# Reshaping a nanobody's grip on a tail fiber assembly protein, one round at a time

The target is a tail fiber assembly protein from Enterobacteriaceae, one of a family of helpers that phages use to build their tail fibers. The binder is a nanobody, numbered here sequentially from its first residue. The structures were predicted, and every effect on binding came from a structure prediction model's scoring of the interface; nothing was measured.

Target sequence: MINFKKFTSYTPDEDKSELVEAGVVFLRDENGNDWYECQKFFHENTIKIVYDSDNIVVSISNDVSTLWPVGASVAEIEILPEGVDINGNWMFDGKNVVERVRTADELKAMAESRRTG

Starting binder sequence: QVQLVESGGGLVQAGGSLRLSCAASGFPVFAAIIYWYRQAPGKEREWVAAINAIYDTTRYADSVKGRFTISRDNAKNTVYLQMNSLKPEDTAVYYCNVRLYLSFAGPEDYWGQGTQVTVSA

Predicted starting complex, target first:
């Protein structure tokens, strides 16, 4: 399963200096994999997701090159659940996209905020 | 101002060849990922080919592998799509698209107006 974690910006080696001078922003994951290079490993007929440090899905695309995983992670999945969105209701559990589990305190806070409307 | 202008489309018989050009301005093609998409009447736009100039790699949709070649000329700031062994199924408007990664806010997406390719049986 393709899962590149915790991309951050970095300064690449001198062989990319013209690109840096042109303004290209470089990202690499926690293992040093460059974002532009690692795109070649994703398959074309799959779904790509970006998930944050809390495992919340924040972006979904069929085209990995549209994604920008700064401060985040990218995984490839084959099946997207019905009704999925990027509004904070879905998370990545390491294998699948699943509905976000909320704590009792979070559910209570949500119920109380509806009463003020 | 980023601008993309496609050219080279036309009418060609099946088995023939065409070369499409995408002339870019406002950014250097060597610092971009540039795509060709196509859209046939009544169908959704589909990806055809990509050139990642940052790592100098190319990718192709399965339907065009072995027949189409994407390339670039940095001096002319232009990307090309060489289309060989054309089939009627290749009939579409072909669009050039660029993604620029010049901001921490993420990629910016720009499209040309398209060039018509018609392949007759």
């Amino acid at each position: 399963m393709i899962n590149f974690k915790k991309f951050t910006s970095y300064t690449p080696d001198e062989d990319k200096s013209e690109l840096v001078e042109a303004g290209v922003v470089f990202l690499r994951d926690e293992n040093g994999n460059d974002w532009y290079e690692c795109q070649k490993f994703f398959h074309e007929n799959t779904i790509k997701i970006v998930y944050d440090s809390d495992n919340i899905v924040v972006s979904i695309s069929n085209d990995v090159s549209t994604l920008w995983p700064v401060g985040a992670s990218v995984a490839e999945i084959e099946i997207l659940p019905e009704g999925v969105d990027i509004n904070g209701n879905w998370m990545f559990d390491g294998k699948n996209v699943v509905e976000r589990v909320r704590t009792a305190d979070e559910l209570k806070a949500m119920a109380e905020s509806r009463r003020t409307g | 101002q980023v601008q993309l202008v496609e050219s080279g489309g036309g009418l060609v018989q099946a088995g023939g060849s065409l070369r499409l050009s995408c002339a870019a301005s406002g950014f250097p093609v060597f610092a971009a990922i540039i795509y060709w998409y196509r859209q046939a009447p009544g169908k959704e736009r589909e990806w055809v080919a990509a050139i990642n100039a940052i790592y100098d790699t190319t990718r192709y949709a399965d339907s065009v592998k072995g027949r189409f070649t994407i390339s670039r000329d940095n001096a002319k700031n232009t990307v090309y799509l060489q289309m060989n062994s054309l089939k009627p199924e290749d009939t579409a408007v072909y669009y050039c698209n660029v993604r620029l990664y010049l901001s921490f806010a993420g990629p910016e997406d720009y499209w040309g107006q398209g060039t018509q390719v018609t392949v007759s049986a």

In the starting model, all three CDRs touched the target. In CDR1, the binder's F30 lay against the target's L19, while Y35 hydrogen-bonded to S65. In CDR2, I54 covered L19, F26 and Y36, and Y55 nestled among K16, D34, Y36 and E37. CDR3 contributed R99, in a salt bridge with the target's D63, and Y101, L102, F104 and P107, which ran along a surface that included G23, V24, V25 and W68. One awkward spot was the binder's D62, which sat near the target's E44, a residue of the same charge.

Each round below introduced one or more mutations into the best design so far. Before reading each outcome, try to guess it from the contacts at stake.

## Round 1: Y55H, A105I and G106I

Y55 in CDR2 was in contact with the target's K16, D34, Y36 and E37, and hydrogen-bonded to D34. A105 and G106, late in CDR3, only grazed W68. The mutations put a smaller ring at 55 and bulkier, greasy side chains at 105 and 106.

The triple substitution was predicted to reduce affinity for the target, so the starting design stayed in place. The model could not place the variant reliably, so its new contacts are unknown. One possible reason is that histidine filled the tyrosine's pocket less well, but the three changes cannot be separated.

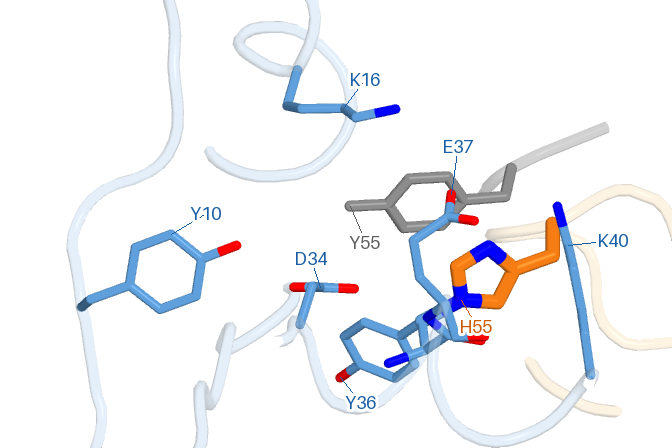
Y55H in close-up, with the target's K16, D34, Y36 and E37 among the residues drawn; the old side chain is gray, the new one orange and the target blue. Only one of the repeated predictions is pictured each time, with dashes for its possible hydrogen bonds; only those that persist from model to model count as bonds in the text.

## Round 2: R59Y, Y101F and S103A

R59, at the end of CDR2, lightly touched the target's E44. Y101 in CDR3 met Y36 and W68, shared a backbone-to-backbone hydrogen bond with V25, and used its side chain to hydrogen-bond to the backbone of S65. S103 had slight contact with V25 and W68.

For this variant, we'd expect binding to be weaker than that of the best design so far, which remained the start. No dependable arrangement of the new side chains emerged. Phenylalanine lacks tyrosine's hydroxyl, so losing the bond to S65 may have contributed.

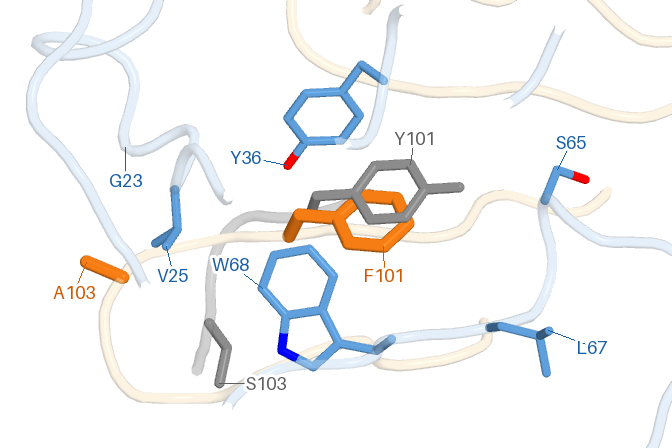
Y101F and S103A in close-up, with the target's V25, Y36, S65 and W68 among the residues drawn.

## Round 3: T57M

T57 in CDR2 had no lasting contact with the target. The mutation replaced a short, polar side chain with a long, flexible, hydrophobic one.

T57M left the binder a stronger one, by the model's prediction, and was carried forward. M57 now lay against the target's E37 and K40, and the binder's F30 also picked up contact with A22. The longer side chain probably helped by covering surface that threonine could not reach.

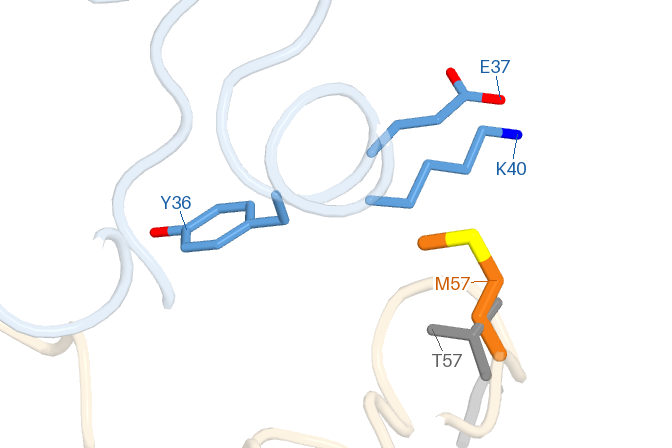
T57M in close-up, with the target's Y36, E37 and K40.

## Round 4: F30D and R59T

In the new best design, F30 in CDR1 rested on the target's E18, L19 and A22, and R59 formed a salt bridge with E44. The mutations put an acid at 30 and a short, uncharged side chain at 59.

The pair likely made the binder far looser than the best design so far, according to the prediction, and neither mutation was kept. The variant's pose was too uncertain to read. An acid beside the target's E18 and greasy L19 is a plausible cause, though R59T changed at the same time.

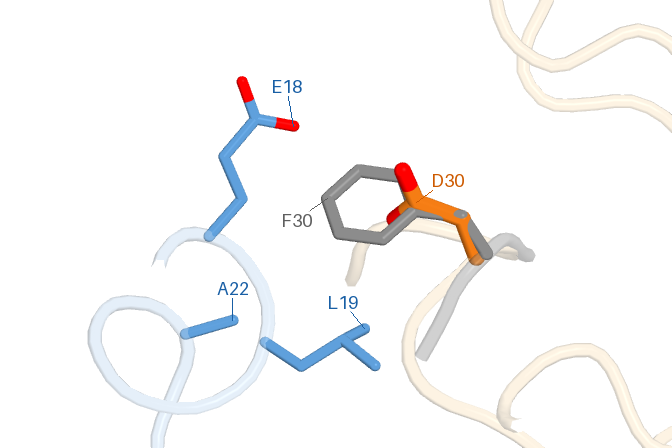
F30D in close-up, with the target's E18, L19 and A22.

## Round 5: F104I

F104 in CDR3 touched the target's S9 and V25, and its backbone hydrogen-bonded to W68. Isoleucine is also hydrophobic, but smaller and not aromatic.

Probably, F104I left the binder holding the target just as tightly; the predicted difference was negligible, and the mutation was not adopted. I104 kept the backbone hydrogen bond to W68 and exchanged S9 and V25 for V70. One hydrophobic contact seems to have stood in for another.

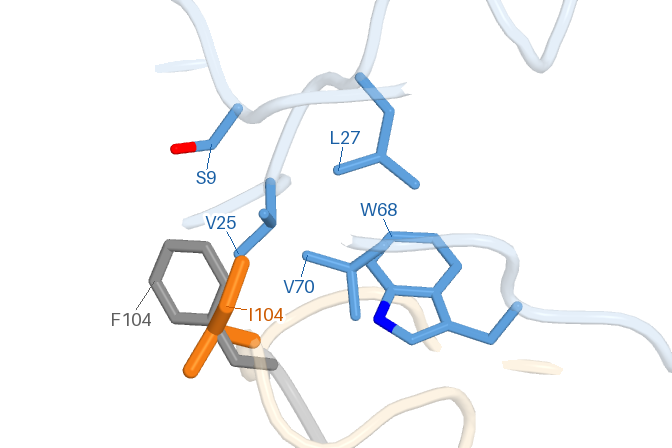
F104I in close-up, with the target's S9, V25, W68 and V70 among the residues drawn.

## Round 6: I33Y, L102R and F104I

F104I returned, now with two partners. I33 in CDR1 had only light contact with the target's Y36 and Q39. L102 in CDR3 sat against G23 and V24, and F104 had the contacts described in the previous round.

The predicted grip of this variant tightened greatly, and all three mutations were carried forward. Y33 now lay against Y36, Q39 and S65 and hydrogen-bonded to Q39. R102 kept G23 but not V24, while I104 again met V70. Some contacts elsewhere were lost, including the bond from N52 to the backbone of Y36. Since F104I alone had made no real difference, the gain must involve the new partners. The larger, hydrogen-bonding tyrosine is a likely contributor, but the share owed to L102R is unknown.

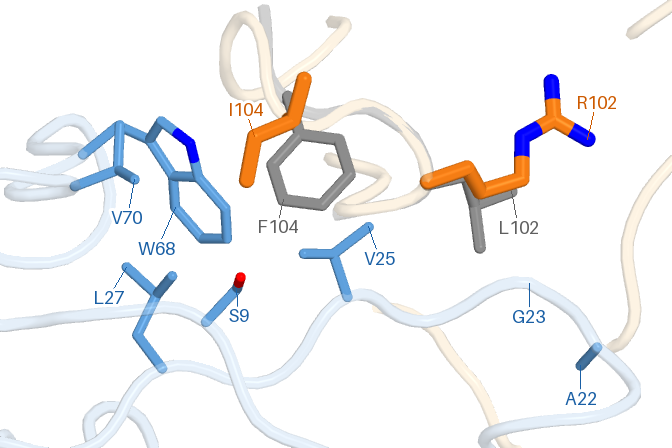
L102R and F104I in close-up, with the target's G23, V25, W68 and V70 among the residues drawn.

## Round 7: F30S, M57T and S103N

F30 was touching the target's E18 and L19, M57 was against K40, and S103 brushed V25 and W68. The mutations made position 30 small and polar, returned 57 to its original threonine, and enlarged 103 slightly.

The triple substitution was predicted to be neutral with respect to affinity, and the best design so far stood unchanged. S30 barely reached L19, T57 again had no steady partner, and N103 made the same light contacts as before. Contacts were lost at no apparent cost, which the model's contacts do not explain.

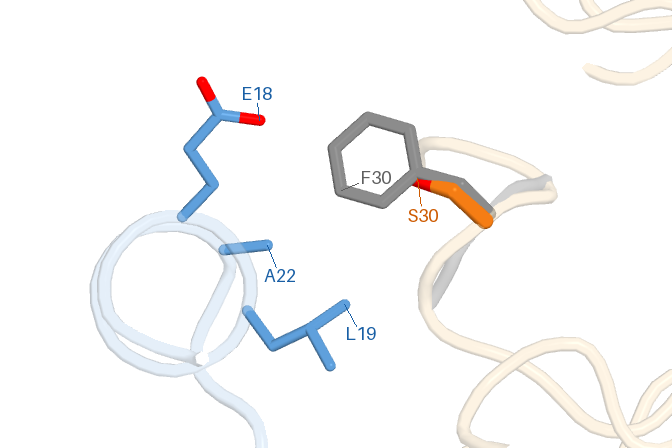
F30S in close-up, with the target's E18, L19 and A22.

## Round 8: F30M and R59Y

F30 still lay on the target's E18 and L19, and R59 still formed its salt bridge with E44. The mutations exchanged an aromatic side chain for a flexible hydrophobic one at 30, and a charged side chain for an aromatic one at 59.

For the F30M and R59Y variant, we'd expect binding to be stronger than that of the best design so far, and both mutations were carried forward. M30 held the same two target residues, while Y59 gave up the salt bridge for a light touch on K40. N52 regained its hydrogen bond to the backbone of Y36, which may have helped. The contacts do not show which mutation mattered more.

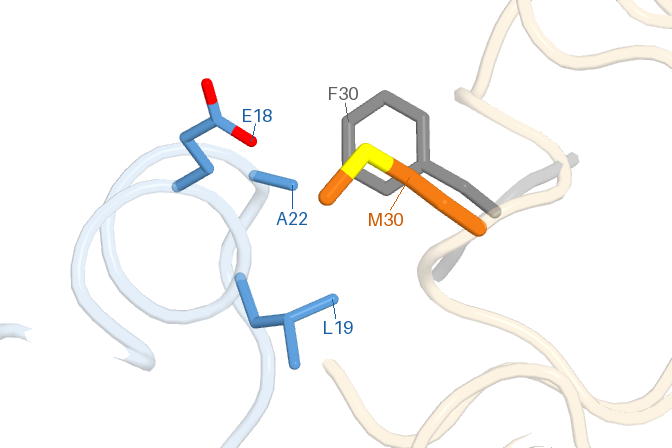
F30M in close-up, with the target's E18, L19 and A22.

## Round 9: M30F, R99T and I104T

M30 covered the target's E18 and L19. R99 in CDR3 paired with D63, hydrogen-bonded to S65 and lay against T66. I104 touched V70 and held W68 through its backbone. Here 30 went back to phenylalanine, while 99 and 104 both became threonine.

This combination left the binder a much weaker one in the prediction, and it was dropped. The model offered no reliable pose. Threonine carries no charge, so it could not have kept the salt bridge with D63, a likely part of the loss.

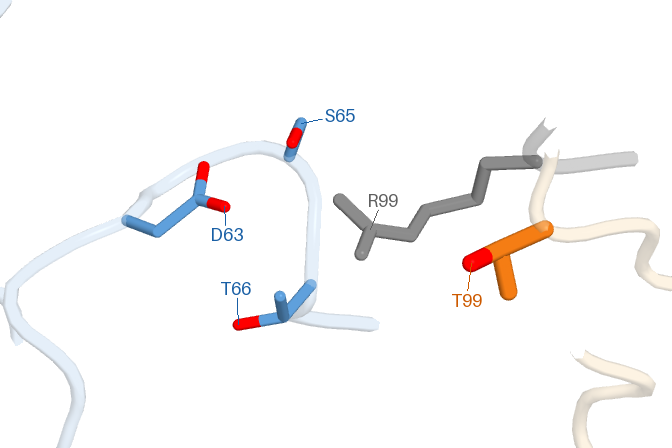
R99T in close-up, laid onto the earlier design's pose, with the target's D63, S65 and T66.

## Round 10: Y59R, Y101F and A105P

Y59 lightly touched the target's K40. Y101 met Y36 and W68, with hydrogen bonds to V25 and to the backbone of S65. A105 skimmed W68. The mutations restored arginine at 59, removed a hydroxyl at 101 and put a rigid proline at 105.

The three together likely made the binder far looser than the best design so far, as modelled, and they were not kept. R59 gained a salt bridge with D63 and a hydrogen bond to S65, yet F101 lost its own bond to S65, and I104 lost V70. The missing hydroxyl explains the lost bond at 101, but perhaps not the whole drop.

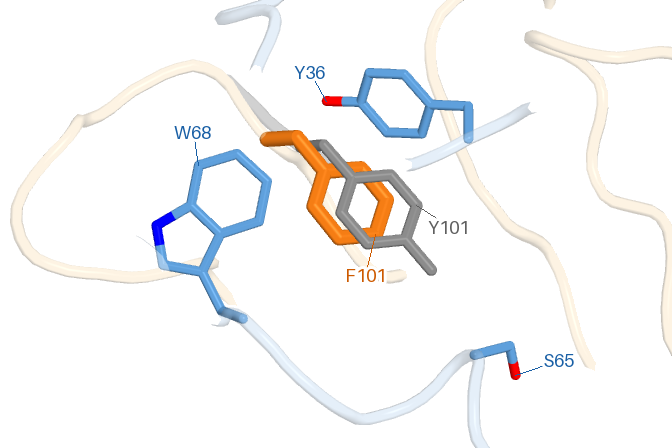
Y101F in close-up, with the target's Y36, S65 and W68.

## Round 11: Y33G and Y59F

Y33 was in contact with the target's Y36, Q39 and S65, with a hydrogen bond to Q39. Y59 made only its light contact with K40. Glycine removed the side chain at 33, while phenylalanine kept the ring at 59.

Probably, this pair left the binder holding the target far less tightly, so the best design so far remained. G33 had no steady contact, and F59 merely brushed E44. The binder's K65 gained a salt bridge with E44, but Y55 lost K16 and D34. Losing the whole side chain at 33 is the likeliest cause.

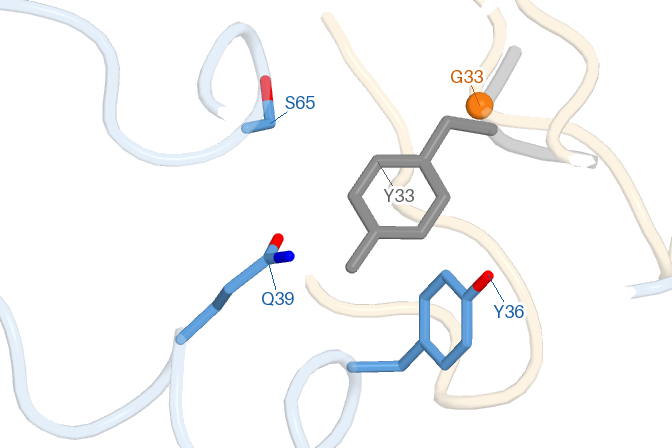
Y33G in close-up, with the target's Y36, Q39 and S65.

## Round 12: Y33D, Y55G and Y101R

Three tyrosines changed at once. Y33 touched the target's Y36, Q39 and S65; Y55 touched K16, D34, Y36 and E37; and Y101 touched Y36 and W68, with its hydrogen bonds to V25 and S65.

The computed grip of this variant loosened severely, and none of the mutations was kept. Its pose could not be trusted. All three replacements removed an aromatic ring that had been in contact with the target, which probably explains much of the loss.

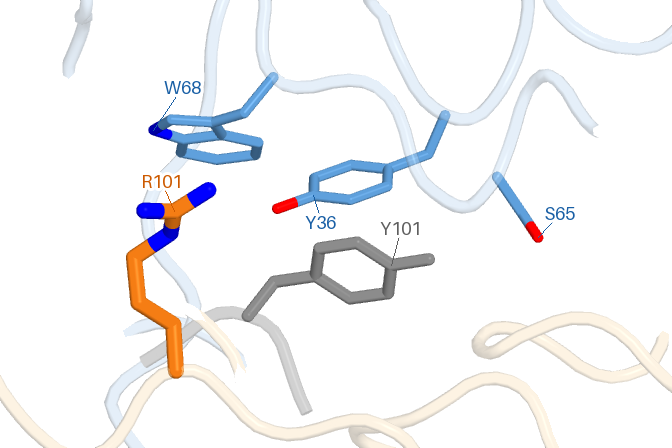
Y101R in close-up, laid onto the earlier design's pose, with the target's Y36, S65 and W68.

## Round 13: Y33E, R99K and I104W

Y33 and R99 had the contacts already described, with Q39 and D63 as their respective polar partners on the target. I104 lay against V70. The mutations placed an acid at 33, kept a positive charge at 99 and put a much larger ring at 104.

The triple substitution was predicted to reduce affinity sharply, and the best design so far was retained. The model did not settle on a clear placement. Losing the aromatic ring at 33 is one probable factor; the parts played by R99K and I104W cannot be told apart.

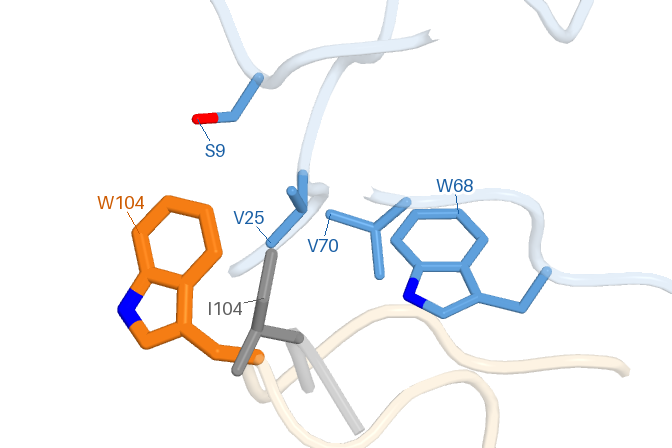
I104W in close-up, with the target's S9, V25, W68 and V70.

## Round 14: N52T, S103G and A105R

N52 in CDR2 used its side chain to hydrogen-bond to the backbone of the target's Y36. S103 and A105 made only slight contacts, both with W68 and the former also with V25.

For this variant, we'd expect binding to be far weaker than that of the best design so far, which was kept. Its new contacts could not be determined. Threonine lacks asparagine's amide group, so the bond to Y36 may have been lost, but the other two changes could also have contributed.

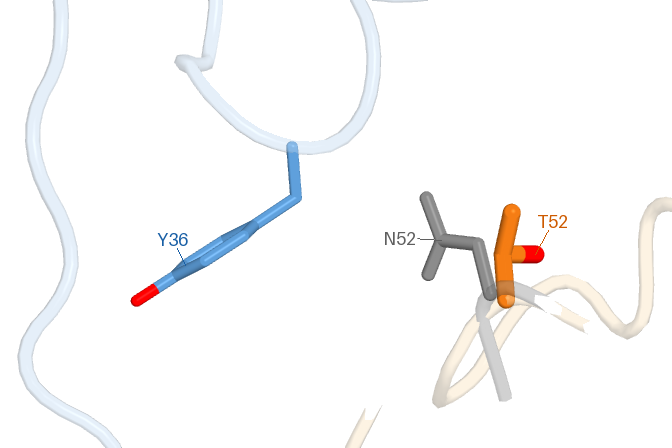
N52T in close-up, laid onto the earlier design's pose, with the target's Y36.

## Round 15: R99N, R102Y and S103M

R99 still held the target's D63, S65 and T66. R102 lay against G23, and S103 brushed V25 and W68. The mutations removed two positive charges and made 103 larger and more hydrophobic.

The combination left the binder a much weaker one, the model predicted, and was set aside. Again there was no pose to rely on. Asparagine is uncharged and could not replace the salt bridge with D63, a likely contributor.

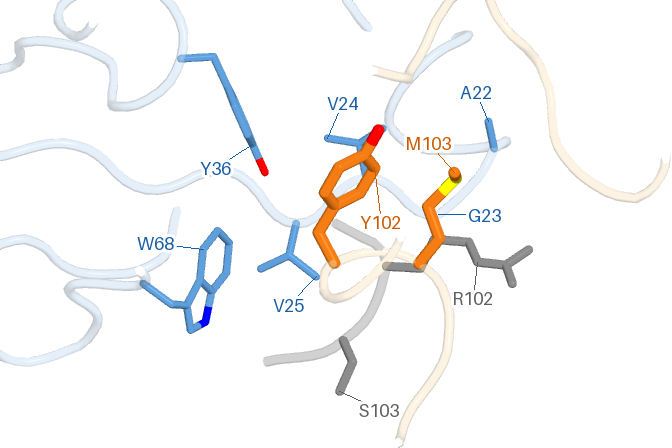
R102Y and S103M in close-up, laid onto the earlier design's pose, with the target's G23, V24, V25 and W68 among the residues drawn.

## Round 16: A105S

A105 had only light contact with the target's W68. Serine adds a single small polar group.

A105S likely made the binder neither tighter nor looser than the best design so far, by the model's estimate, and it was not adopted. S105 touched W68 just as lightly. A small change at a place with so little contact probably had little to act on.

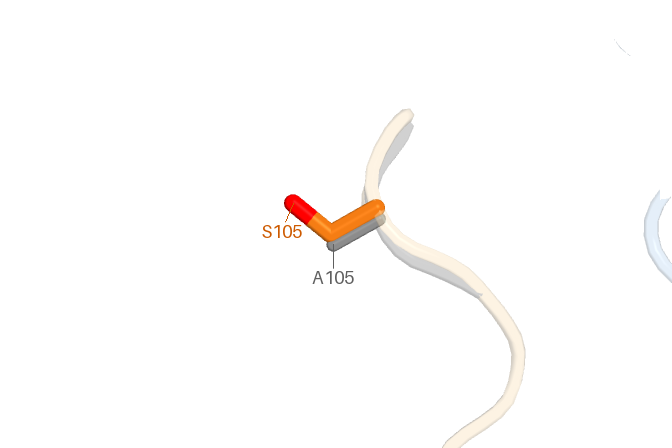
A105S in close-up, with no target residue near enough to be drawn.

## The final design

The overall best was the design that came out of the F30M and R59Y round. It differs from the start by F30M, I33Y, T57M, R59Y, L102R and F104I, and it is predicted to bind far more strongly than the start.

Final binder sequence: QVQLVESGGGLVQAGGSLRLSCAASGFPVMAAYIYWYRQAPGKEREWVAAINAIYDMTYYADSVKGRFTISRDNAKNTVYLQMNSLKPEDTAVYYCNVRLYRSIAGPEDYWGQGTQVTVSA

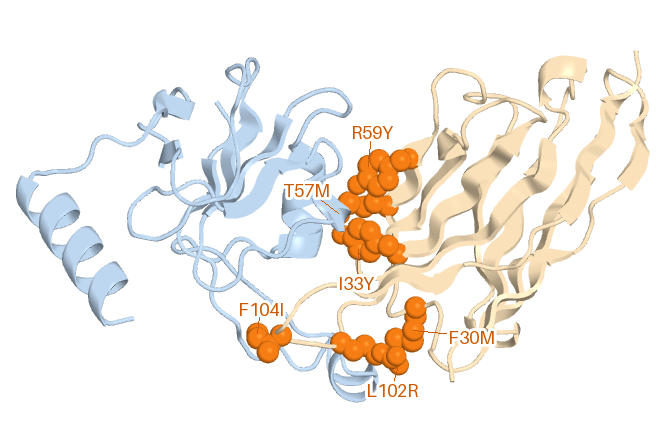
The whole final complex, with the target in pale blue, the binder in pale orange and the side chains that differ from the start as orange spheres.

## What this target wants from a binder

The predictions favor a broad, largely aromatic and hydrophobic surface, pinned by a few polar bonds.

At 33, they favor tyrosine, which reaches the target's Y36, Q39 and S65. Glycine, aspartate and glutamate all appeared in much weaker variants, though always with other changes. Tyrosine also looks best kept at 55 and 101. At 101, even phenylalanine appeared only in weaker combinations, which fits a useful hydroxyl near S65 but does not prove it.

At 99, arginine is the safest choice opposite the target's D63. Threonine, asparagine and even lysine all came up in far weaker combinations, so positive charge alone may not be enough. Asparagine at 52 is worth keeping for its bond to the backbone of Y36, on the evidence of a single mixed round.

Position 57 favors methionine, the one gain seen from a lone mutation, although returning to threonine within a trio cost nothing visible. Position 30 accepts phenylalanine or methionine against L19, and serine was tolerated in that same trio; an acid near E18 is best avoided. At 104, phenylalanine and isoleucine were interchangeable when tested alone, whereas threonine and tryptophan appeared only in failing combinations.

Position 59 calls for caution: its salt bridge with the target's E44 was given up in a better design, so a visible charge pair is no guarantee of value. Arginine at 102 came with a large gain, but its own share is unresolved. Position 105 offers little to win: serine changed nothing, and bulkier or more rigid residues there appeared only in weaker combinations.